# Reshaping a Helical Minibinder Against a DUF3224 Protein

A phenylalanine on a strand, with two prolines following closely in the chain, marks one edge of the site studied here. The target was a DUF3224 domain-containing protein from Actinomycetes, possibly represented by a single domain, and the binder was a helical minibinder of 88 residues.

Target sequence: MTSTTGTFTVAEFNPQPYSAQVETGLPNGYVLMRKEFSGAISGTAYTQFVFAFDEQRGGTYVAMESFTGSIDGLEGTCNIAHSATATGGDRSHELVIIVPGSGTGALAGISGTGSIVIDTDGTHHLNLDYNIAS

Starting binder: MKKKKKLLSFEELEKIMKQRLKRAKGKELKKMVLAQFVPLIVRFVDKESFEEMEKKFKKIKNPEVRRYFELAIEIIKKSKAYKKLQKR

In silico complex, binder last:
């Protein structure tokens, strides 16, 4: 199990016109994002981001990312799935998974878990704990 | 029997955007408000009301609300949803 980290920004944020067929108690949204990573995790991810959220009550998001770049110098692609519930600035029910079977190139056989941490200065970190089976 | 969707007027949309932007603390939450406003329009606004929105949004006095209406209109006009809206 290897631990690594990178910082990221959301370089593109593209709301989608998709509307769920069922209206619930929270407004829904769907966004396509492009993220740029720096550090030991460096490269680009394209993210499908869906959420049910109220600016006062908080909510939950689920995301599926397609990453291309380098993790600890290993070049390739993989999927990273993540979700969290946000209420009043707190994150709970967090899931971050490197999707098994999604790796290509030097990332073939990668799997693992992780976390997303937002620093007090607003910097977003992706932390990964991964293995590469061969 | 399906219930018919209620349609929203420009004035109702302006009120919704203004209220949600006021409650959204910070730029990231305001972007989420935009992302929710887009499908709200697609679901609850017909062709005539959208055309009214396109004509009237520049007259919105609150500059932040005006800017977010502009963004929502641009997103919708670039999408397949715009063609569906034109058929209603």
């Amino acid at each position: 199990m290897t631990s690594t980290t990178g910082t990221f920004t959301v370089a593109e944020f593209n709301p989608q016109p998709y509307s769920a067929q069922v209206e619930t108690g929270l407004p829904n949204g769907y966004v396509l994002m492009r993220k740029e990573f720096s550090g030991a995790i460096s490269g680009t991810a394209y993210t499908q981001f869906v959420f049910a959220f109220d600016e006062q009550r908080g909510g939950t998001y689920v995301a599926m990312e397609s990453f291309t770049g380098s993790i600890d110098g290993l070049e390739g692609t993989c999927n990273i799935a993540h979700s969290a519930t946000a209420t009043g600035g707190d994150r709970s029910h967090e899931l971050v998974i490197i999707v098994p079977g999604s790796g290509t190139g030097a990332l073939a056989g990668i799997s693992g878990t992780g976390s997303i941490v937002i620093d007090t200065d607003g910097t977003h970190h992706l932390n990964l704990d991964y293995n590469i089976a061969s | 029997m399906k219930k018919k969707k209620k349609l929203l007027s420009f004035e109702e949309l302006e009120k919704i955007m203004k209220q949600r932007l006021k409650r959204a603390k910070g730029k990231e939450l305001k972007k989420m408000v935009l992302a929710q406003f887009v499908p709200l329009i697609v679901r609850f606004v017909d062709k005539e009301s959208f055309e009214e929105m396109e004509k009237k949004f520049k007259k919105i006095k609150n500059p932040e609300v005006r800017r977010y209406f502009e963004l929502a209109i641009e997103i919708i006009k670039k999408s397949k949803a715009y063609k569906k809206l034109q058929k209603r």

Every structure, and every gain, loss or tie in binding, was a computational estimate rather than a measurement. Each design was made from the best one so far, called the template, and compared with it. All mutations were in the binder.

## Arg43Leu

Arg43, in the binder's second helix, hydrogen-bonded to the backbone of target Ala20 and lay against target Gln21. With leucine there, predicted binding went down, and the template was kept. The variant could not be placed reliably on the target. Leucine's side chain cannot donate a hydrogen bond, which probably mattered beside this loop.

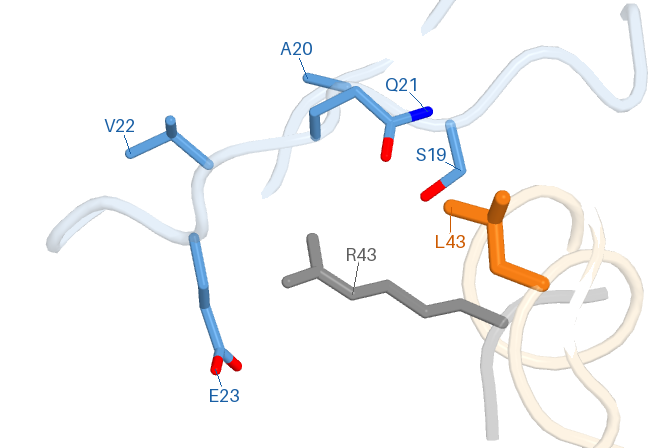
Arg43Leu overlaid on the earlier design's pose near target Ser19 to Glu23, with the old side chain gray, the new one orange and target residues blue. Throughout, dashed lines are the polar contacts of just the one model drawn; the description keeps to bonds found in a majority of the models.

## Leu34Trp

Leu34, also in the second helix, rested on target Pro15. After mutation to tryptophan, the predicted affinity was much higher, and this design became the template. Trp34 reached both Phe13 and Pro15 of the target, and binder Val38 also met Pro15. The broad indole ring probably covered this nonpolar patch more completely than leucine could.

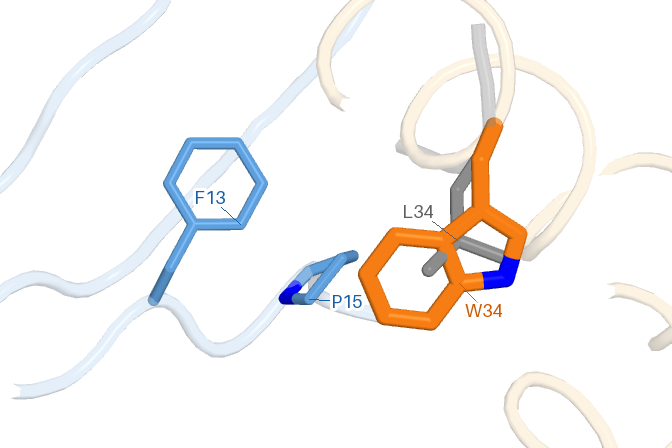
Leu34Trp beside target Phe13 and Pro15.

## Ala35Pro and Ile75Lys

Ala35 in the second helix touched target Phe13 and Pro15, while Ile75 in the fourth touched Pro15. The double mutant was predicted to associate far less readily than the template and was discarded. Its pose was uncertain. Proline can distort a helix, and lysine would bring charge to a nonpolar contact, so either might have been responsible.

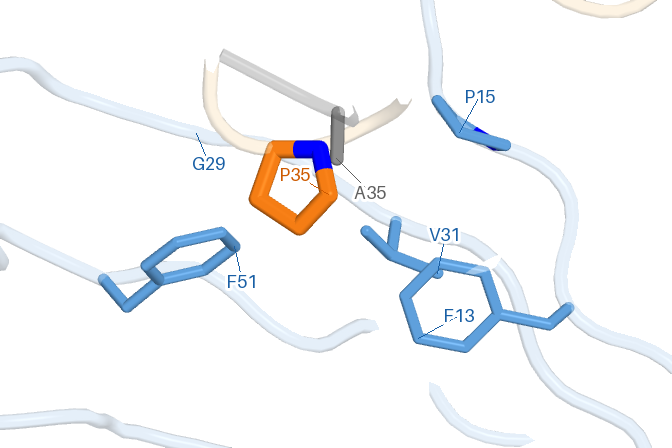
Ala35Pro overlaid on the earlier design's pose near target Phe13, Pro15 and Phe51.

## Trp34Leu and Pro39Asn

Trp34 covered target Phe13 and Pro15, and Pro39, farther along the same helix, lay on target Ser19. The computed verdict on replacing both was an impaired binder, so the template stood. Asn39 hydrogen-bonded to the backbone of target Tyr18, but Leu34 missed Phe13, and binder Arg20 and Arg23 lost their salt bridges to target Glu55. Giving up tryptophan, which had helped on its own, was the likelier cause.

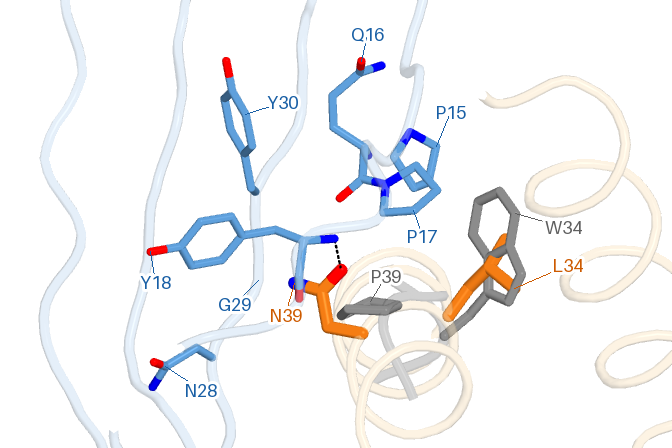
Pro39Asn and Trp34Leu near target Pro15, Pro17 and Tyr18.

## Gln36Ile

Gln36, in the second helix, hydrogen-bonded to the backbones of target Pro27 and Phe53 and packed against Pro27, Asn28 and Phe51. With isoleucine, predicted binding fell sharply, and glutamine was retained. No dependable binding geometry emerged. An amide can engage exposed backbone groups where a hydrocarbon cannot, suggesting that these bonds helped position the helix.

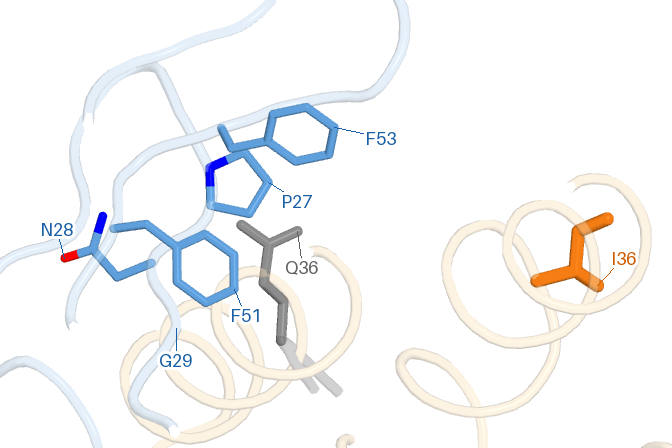
Gln36Ile overlaid on the earlier design's pose near target Pro27, Asn28, Phe51 and Phe53.

## Pro39Leu

Pro39 sat against target Ser19. After mutation to leucine, the expected affinity was much lower, and the template was unchanged. The model gave no trustworthy placement. A bulky nonpolar side chain may have fitted poorly against the polar backbone of this target loop.

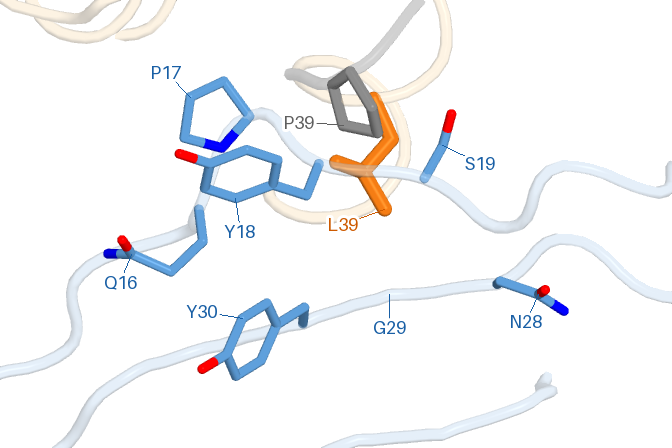
Pro39Leu near target Tyr18, Ser19 and Asn28.

## Val42Ala

Val42, late in the second helix, packed against target Pro17. The alanine variant was predicted to associate about as readily as the template and was not adopted. Ala42 only grazed Pro17, but binder Pro39 now touched that residue, and binder Lys5 formed a salt bridge with target Glu23. These contacts may have offset the smaller side chain.

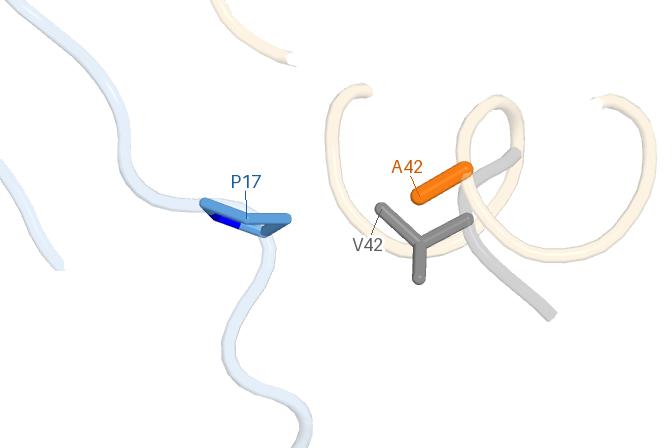
Val42Ala beside target Pro17.

## Met32Gln

Met32, in the second helix, lay across target Phe51 and Phe53. The glutamine variant was judged a severely impaired binder in the prediction, so methionine stayed. Its position on the target was unresolved. The two side chains are similar in length, which pointed to polarity as the problem: an amide is costly to bury against aromatic rings.

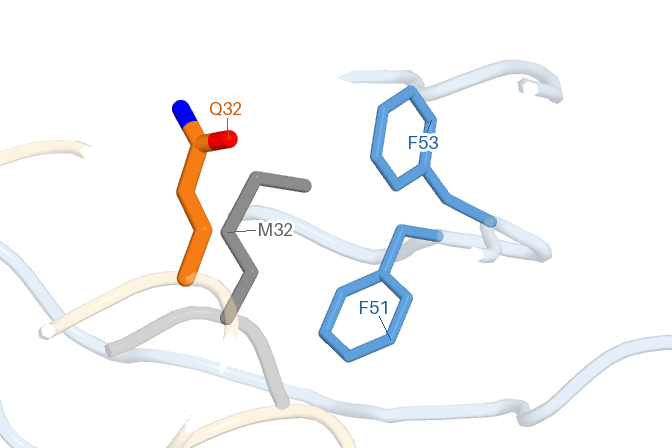
Met32Gln beside target Phe51 and Phe53.

## Pro39Ser

Pro39 touched target Ser19 but offered no hydrogen-bond donor. With serine, predicted binding went up, and the design became the template. Ser39 kept that contact and hydrogen-bonded to the backbone of target Tyr18. Binder Ile75 also reached target Pro17, although binder Ala35 left target Phe13. The new bond was a plausible source of the gain, perhaps helped by removing proline from a helix.

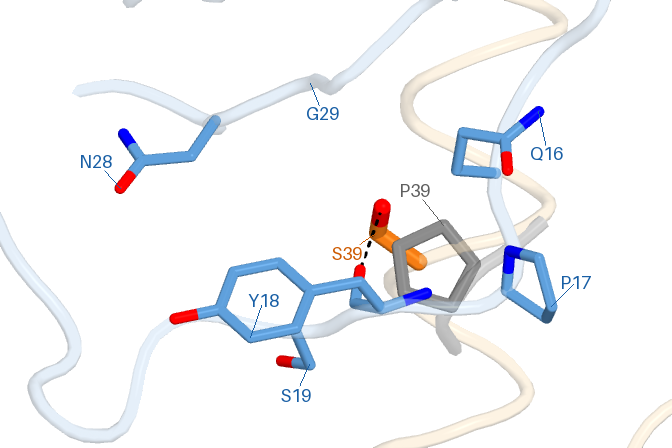
Pro39Ser near target Pro17, Tyr18 and Ser19.

## Val42Ala with Ser39 in place

Val42 still rested on target Pro17. After mutation to alanine in this template, the predicted affinity was lower, and valine was kept. Ala42 continued to touch Pro17, so the contacts did not explain the decline. No compensating contacts appeared this time, illustrating how a mutation's effect can depend on its background.

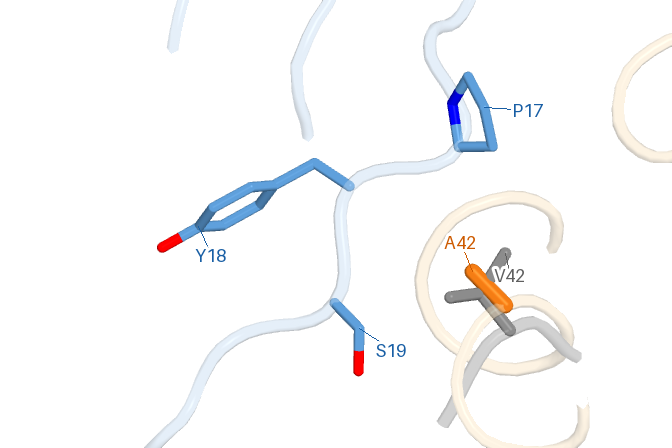
Val42Ala near target Pro17, Tyr18 and Ser19.

## Trp34Tyr and Ala81Trp

Trp34 spanned target Phe13 and Pro15, whereas Ala81, in the fifth helix, only brushed target Pro17. The double mutant was predicted to associate less readily than the template and was set aside. Tyr34 kept both partners, Trp81 found no stable contact, and binder Arg43 and Ile75 lost target Ser19 and Pro17, respectively. The smaller ring at 34 or the added bulk at 81 could have been the cause.

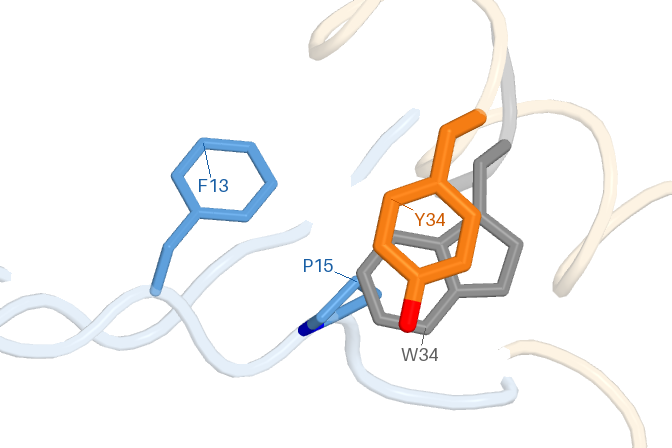
Trp34Tyr beside target Phe13 and Pro15.

## Ser39Asn

Ser39 hydrogen-bonded to the backbone of target Tyr18 and touched target Ser19. The computed verdict on asparagine was a roughly equivalent binder, and serine remained. Asn39 preserved the backbone bond and added one to target Asn28, while binder Val38 and Arg43 lost target Pro15 and Ser19, respectively. Either small polar residue seemed to serve, supporting the inference that Trp34Leu had caused the earlier loss alongside Pro39Asn.

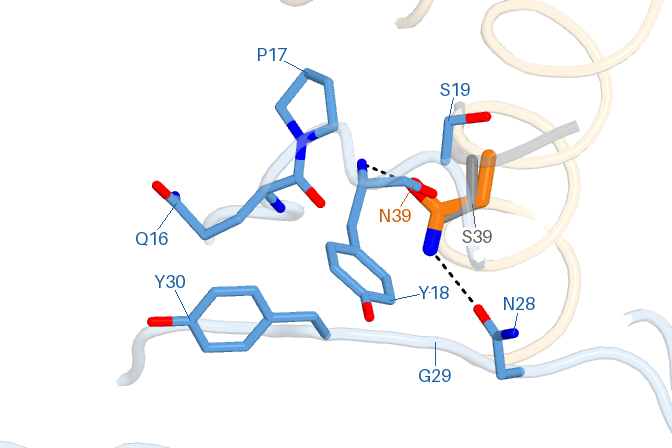
Ser39Asn near target Tyr18, Ser19 and Asn28.

## Ile75Ser

Ile75 reached from the fourth helix to target Pro15 and Pro17. With serine, predicted binding dropped steeply, and the template was retained. Ser75 scarcely met Pro15. The binder's salt bridges to target Glu55 also disappeared, as did the bond from binder Gln36 to target Pro27. Losing this nonpolar support may have shifted the whole binder.

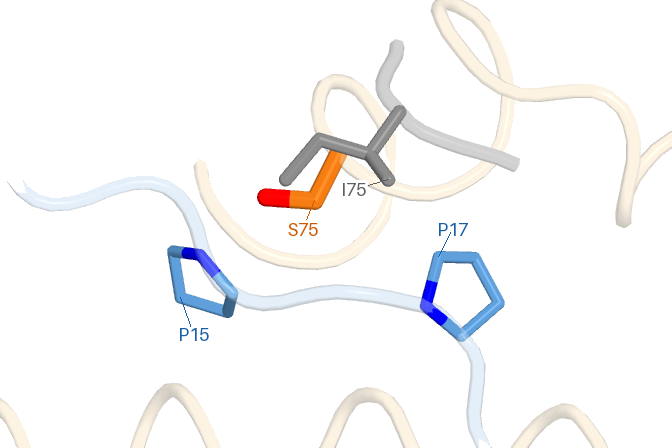
Ile75Ser beside target Pro15 and Pro17.

## Lys3Leu and Leu29Ile

Lys3, in a loop near the binder's amino terminus, had no lasting target contact, while Leu29 in the second helix packed on target Phe53. After both mutations, the predicted affinity was higher, and the pair was carried forward. Leu3 stayed off the interface, whereas Ile29 touched target Glu55 as well as Phe53. Binder Val42 gained target Tyr18, and binder Ala24 lost Glu55. Altered packing at 29 was a reasonable explanation, but neither mutation was tested alone.

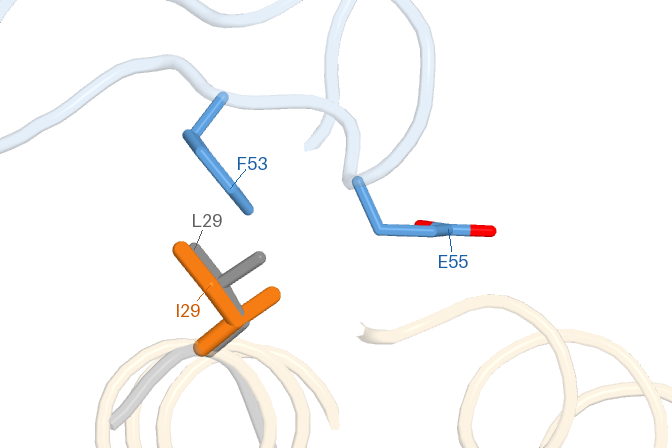
Leu29Ile beside target Phe53 and Glu55.

## Arg43Glu

In this template, Arg43 lay along target Ser19, Gln21, Val22 and Glu23 and hydrogen-bonded to the backbones of Ala20 and Gln21. The glutamate variant was predicted to associate less readily, so arginine stayed. Glu43 made only a hydrogen bond to target Ser19, which binder Ser39 no longer touched. Like leucine, glutamate lacks arginine's reach and its donors for backbone carbonyls, the probable reason both fared poorly.

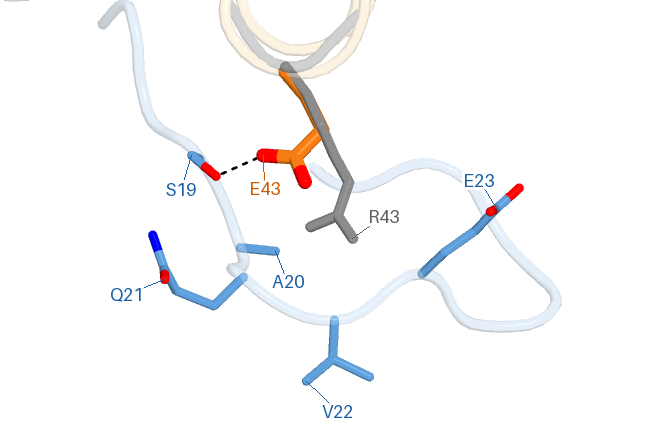
Arg43Glu near target Ser19 to Glu23.

## Arg43Glu and Ile75Ser

Arg43 ran along the target loop from Ser19 to Glu23, and Ile75 rested on target Pro15. The computed verdict on this pair was a greatly impaired binder, and it was rejected. Glu43 bonded to target Ser19 but sat near the like charge of target Glu23, while Ser75 made only marginal contact with Pro15. Each mutation had been unfavorable alone, so both probably contributed.

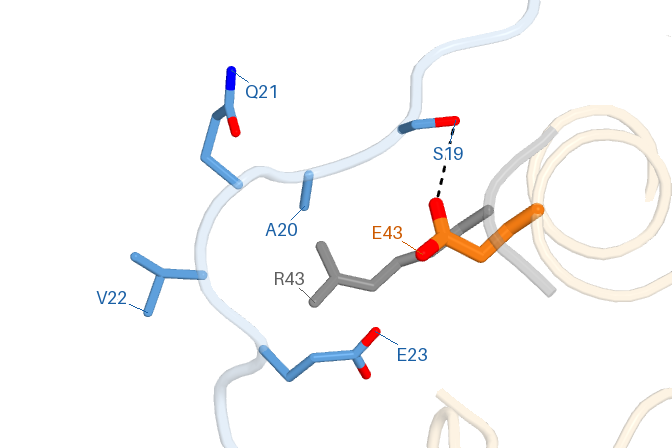
Arg43Glu, in the double mutant, near target Ser19 to Glu23.

## Gly26Thr and Gln36Ile

Gly26, in a binder loop, made no persistent target contact, while Gln36 bonded to the backbones of target Pro27 and Phe53. With both replaced, predicted binding went down, and the template held. Thr26 made no steady contact either. Ile36 packed on target Pro27 and Phe51 without the hydrogen bonds, and new contacts elsewhere, including binder Met32 with target Phe49, evidently did not compensate. This agreed with Gln36Ile alone, though an effect of Thr26 could not be excluded.

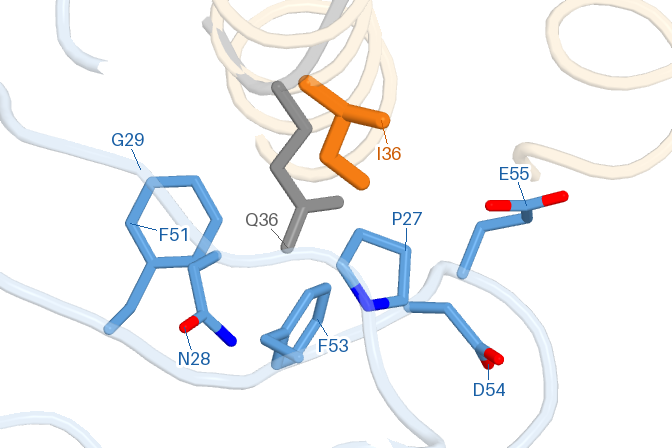
Gln36Ile near target Pro27, Phe51 and Phe53.

## Ile75Tyr

Ile75 packed against target Pro15. After mutation to tyrosine, the expected affinity was much lower, and isoleucine was kept. Tyr75 touched target Asn14 and Pro15, but binder Ser39 and Val42 lost their packing on target Ser19 and Tyr18, respectively. With serine apparently too small and tyrosine perhaps too bulky, the position seemed to require a closely fitting nonpolar residue.

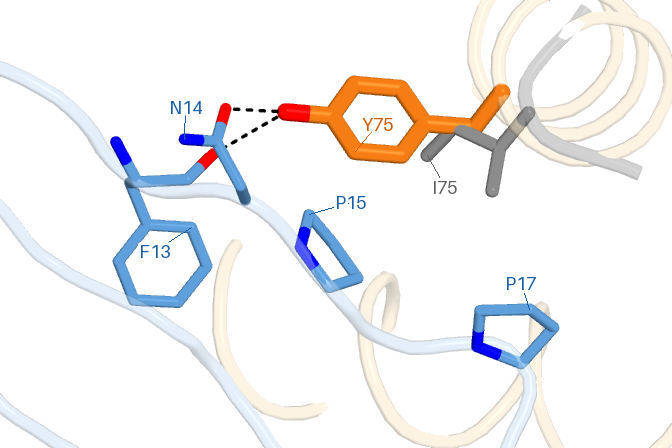
Ile75Tyr near target Phe13, Asn14, Pro15 and Pro17.

## Lys31Pro

Lys31, early in the second helix, leaned on target Phe13. The proline variant was predicted to associate far less readily than the template and was dropped. No convincing complex was obtained. Proline removed the long side chain that met the ring and may also have distorted the main binding helix.

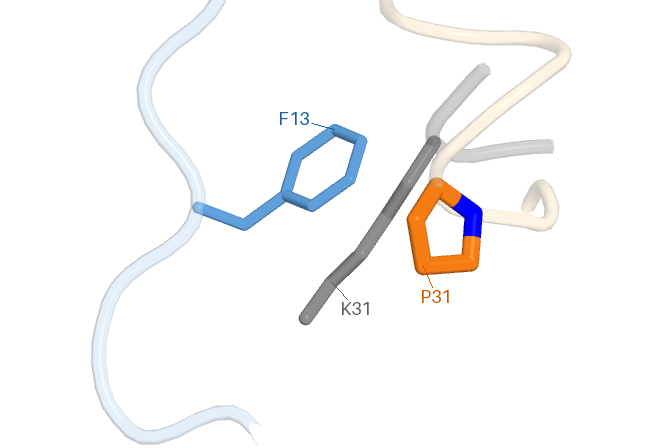
Lys31Pro beside target Phe13.

## What the target wants from a binder

The best design carried Lys3Leu, Leu29Ile, Leu34Trp and Pro39Ser. It was predicted to bind far better than the starting design, with a confidently modelled interface.

Final binder: MKLKKKLLSFEELEKIMKQRLKRAKGKEIKKMVWAQFVSLIVRFVDKESFEEMEKKFKKIKNPEVRRYFELAIEIIKKSKAYKKLQKR

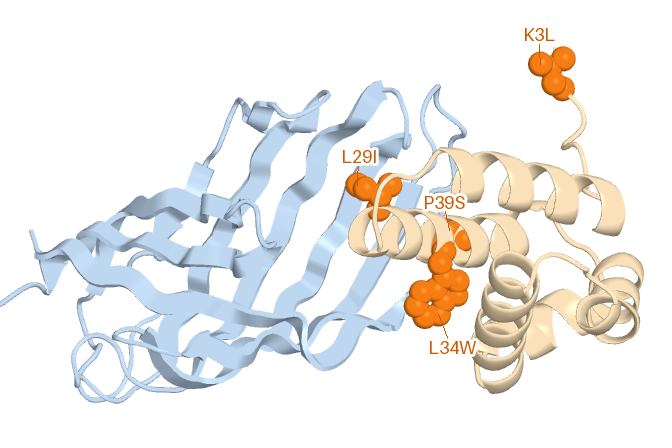
The final complex, with the target pale blue, the binder pale orange and side chains that differ from the start as orange spheres.

The predictions favored nonpolar cover for the target's rings, mostly from the binder's second helix. Tryptophan at 34 spanned target Phe13 and Pro15 and gave the largest predicted gain, supported by isoleucine at 75 on Pro15. Methionine at 32 suited target Phe51 and Phe53, with isoleucine at 29 alongside, and valine at 42 was the safer choice over target Pro17.

They also favored hydrogen bonds to the target's backbone: glutamine at binder position 36 for Pro27 and Phe53, serine or asparagine at 39 for Tyr18, and arginine at 43 for Ala20 and Gln21. Binder Arg20 and Arg23 formed salt bridges with target Glu55, although neither was varied.

The changes to avoid, by these predictions, were aliphatic replacements at 36, 39 or 43, an acid at 43, a polar amide at 32, a much smaller or larger residue at 75, and new prolines in the second helix.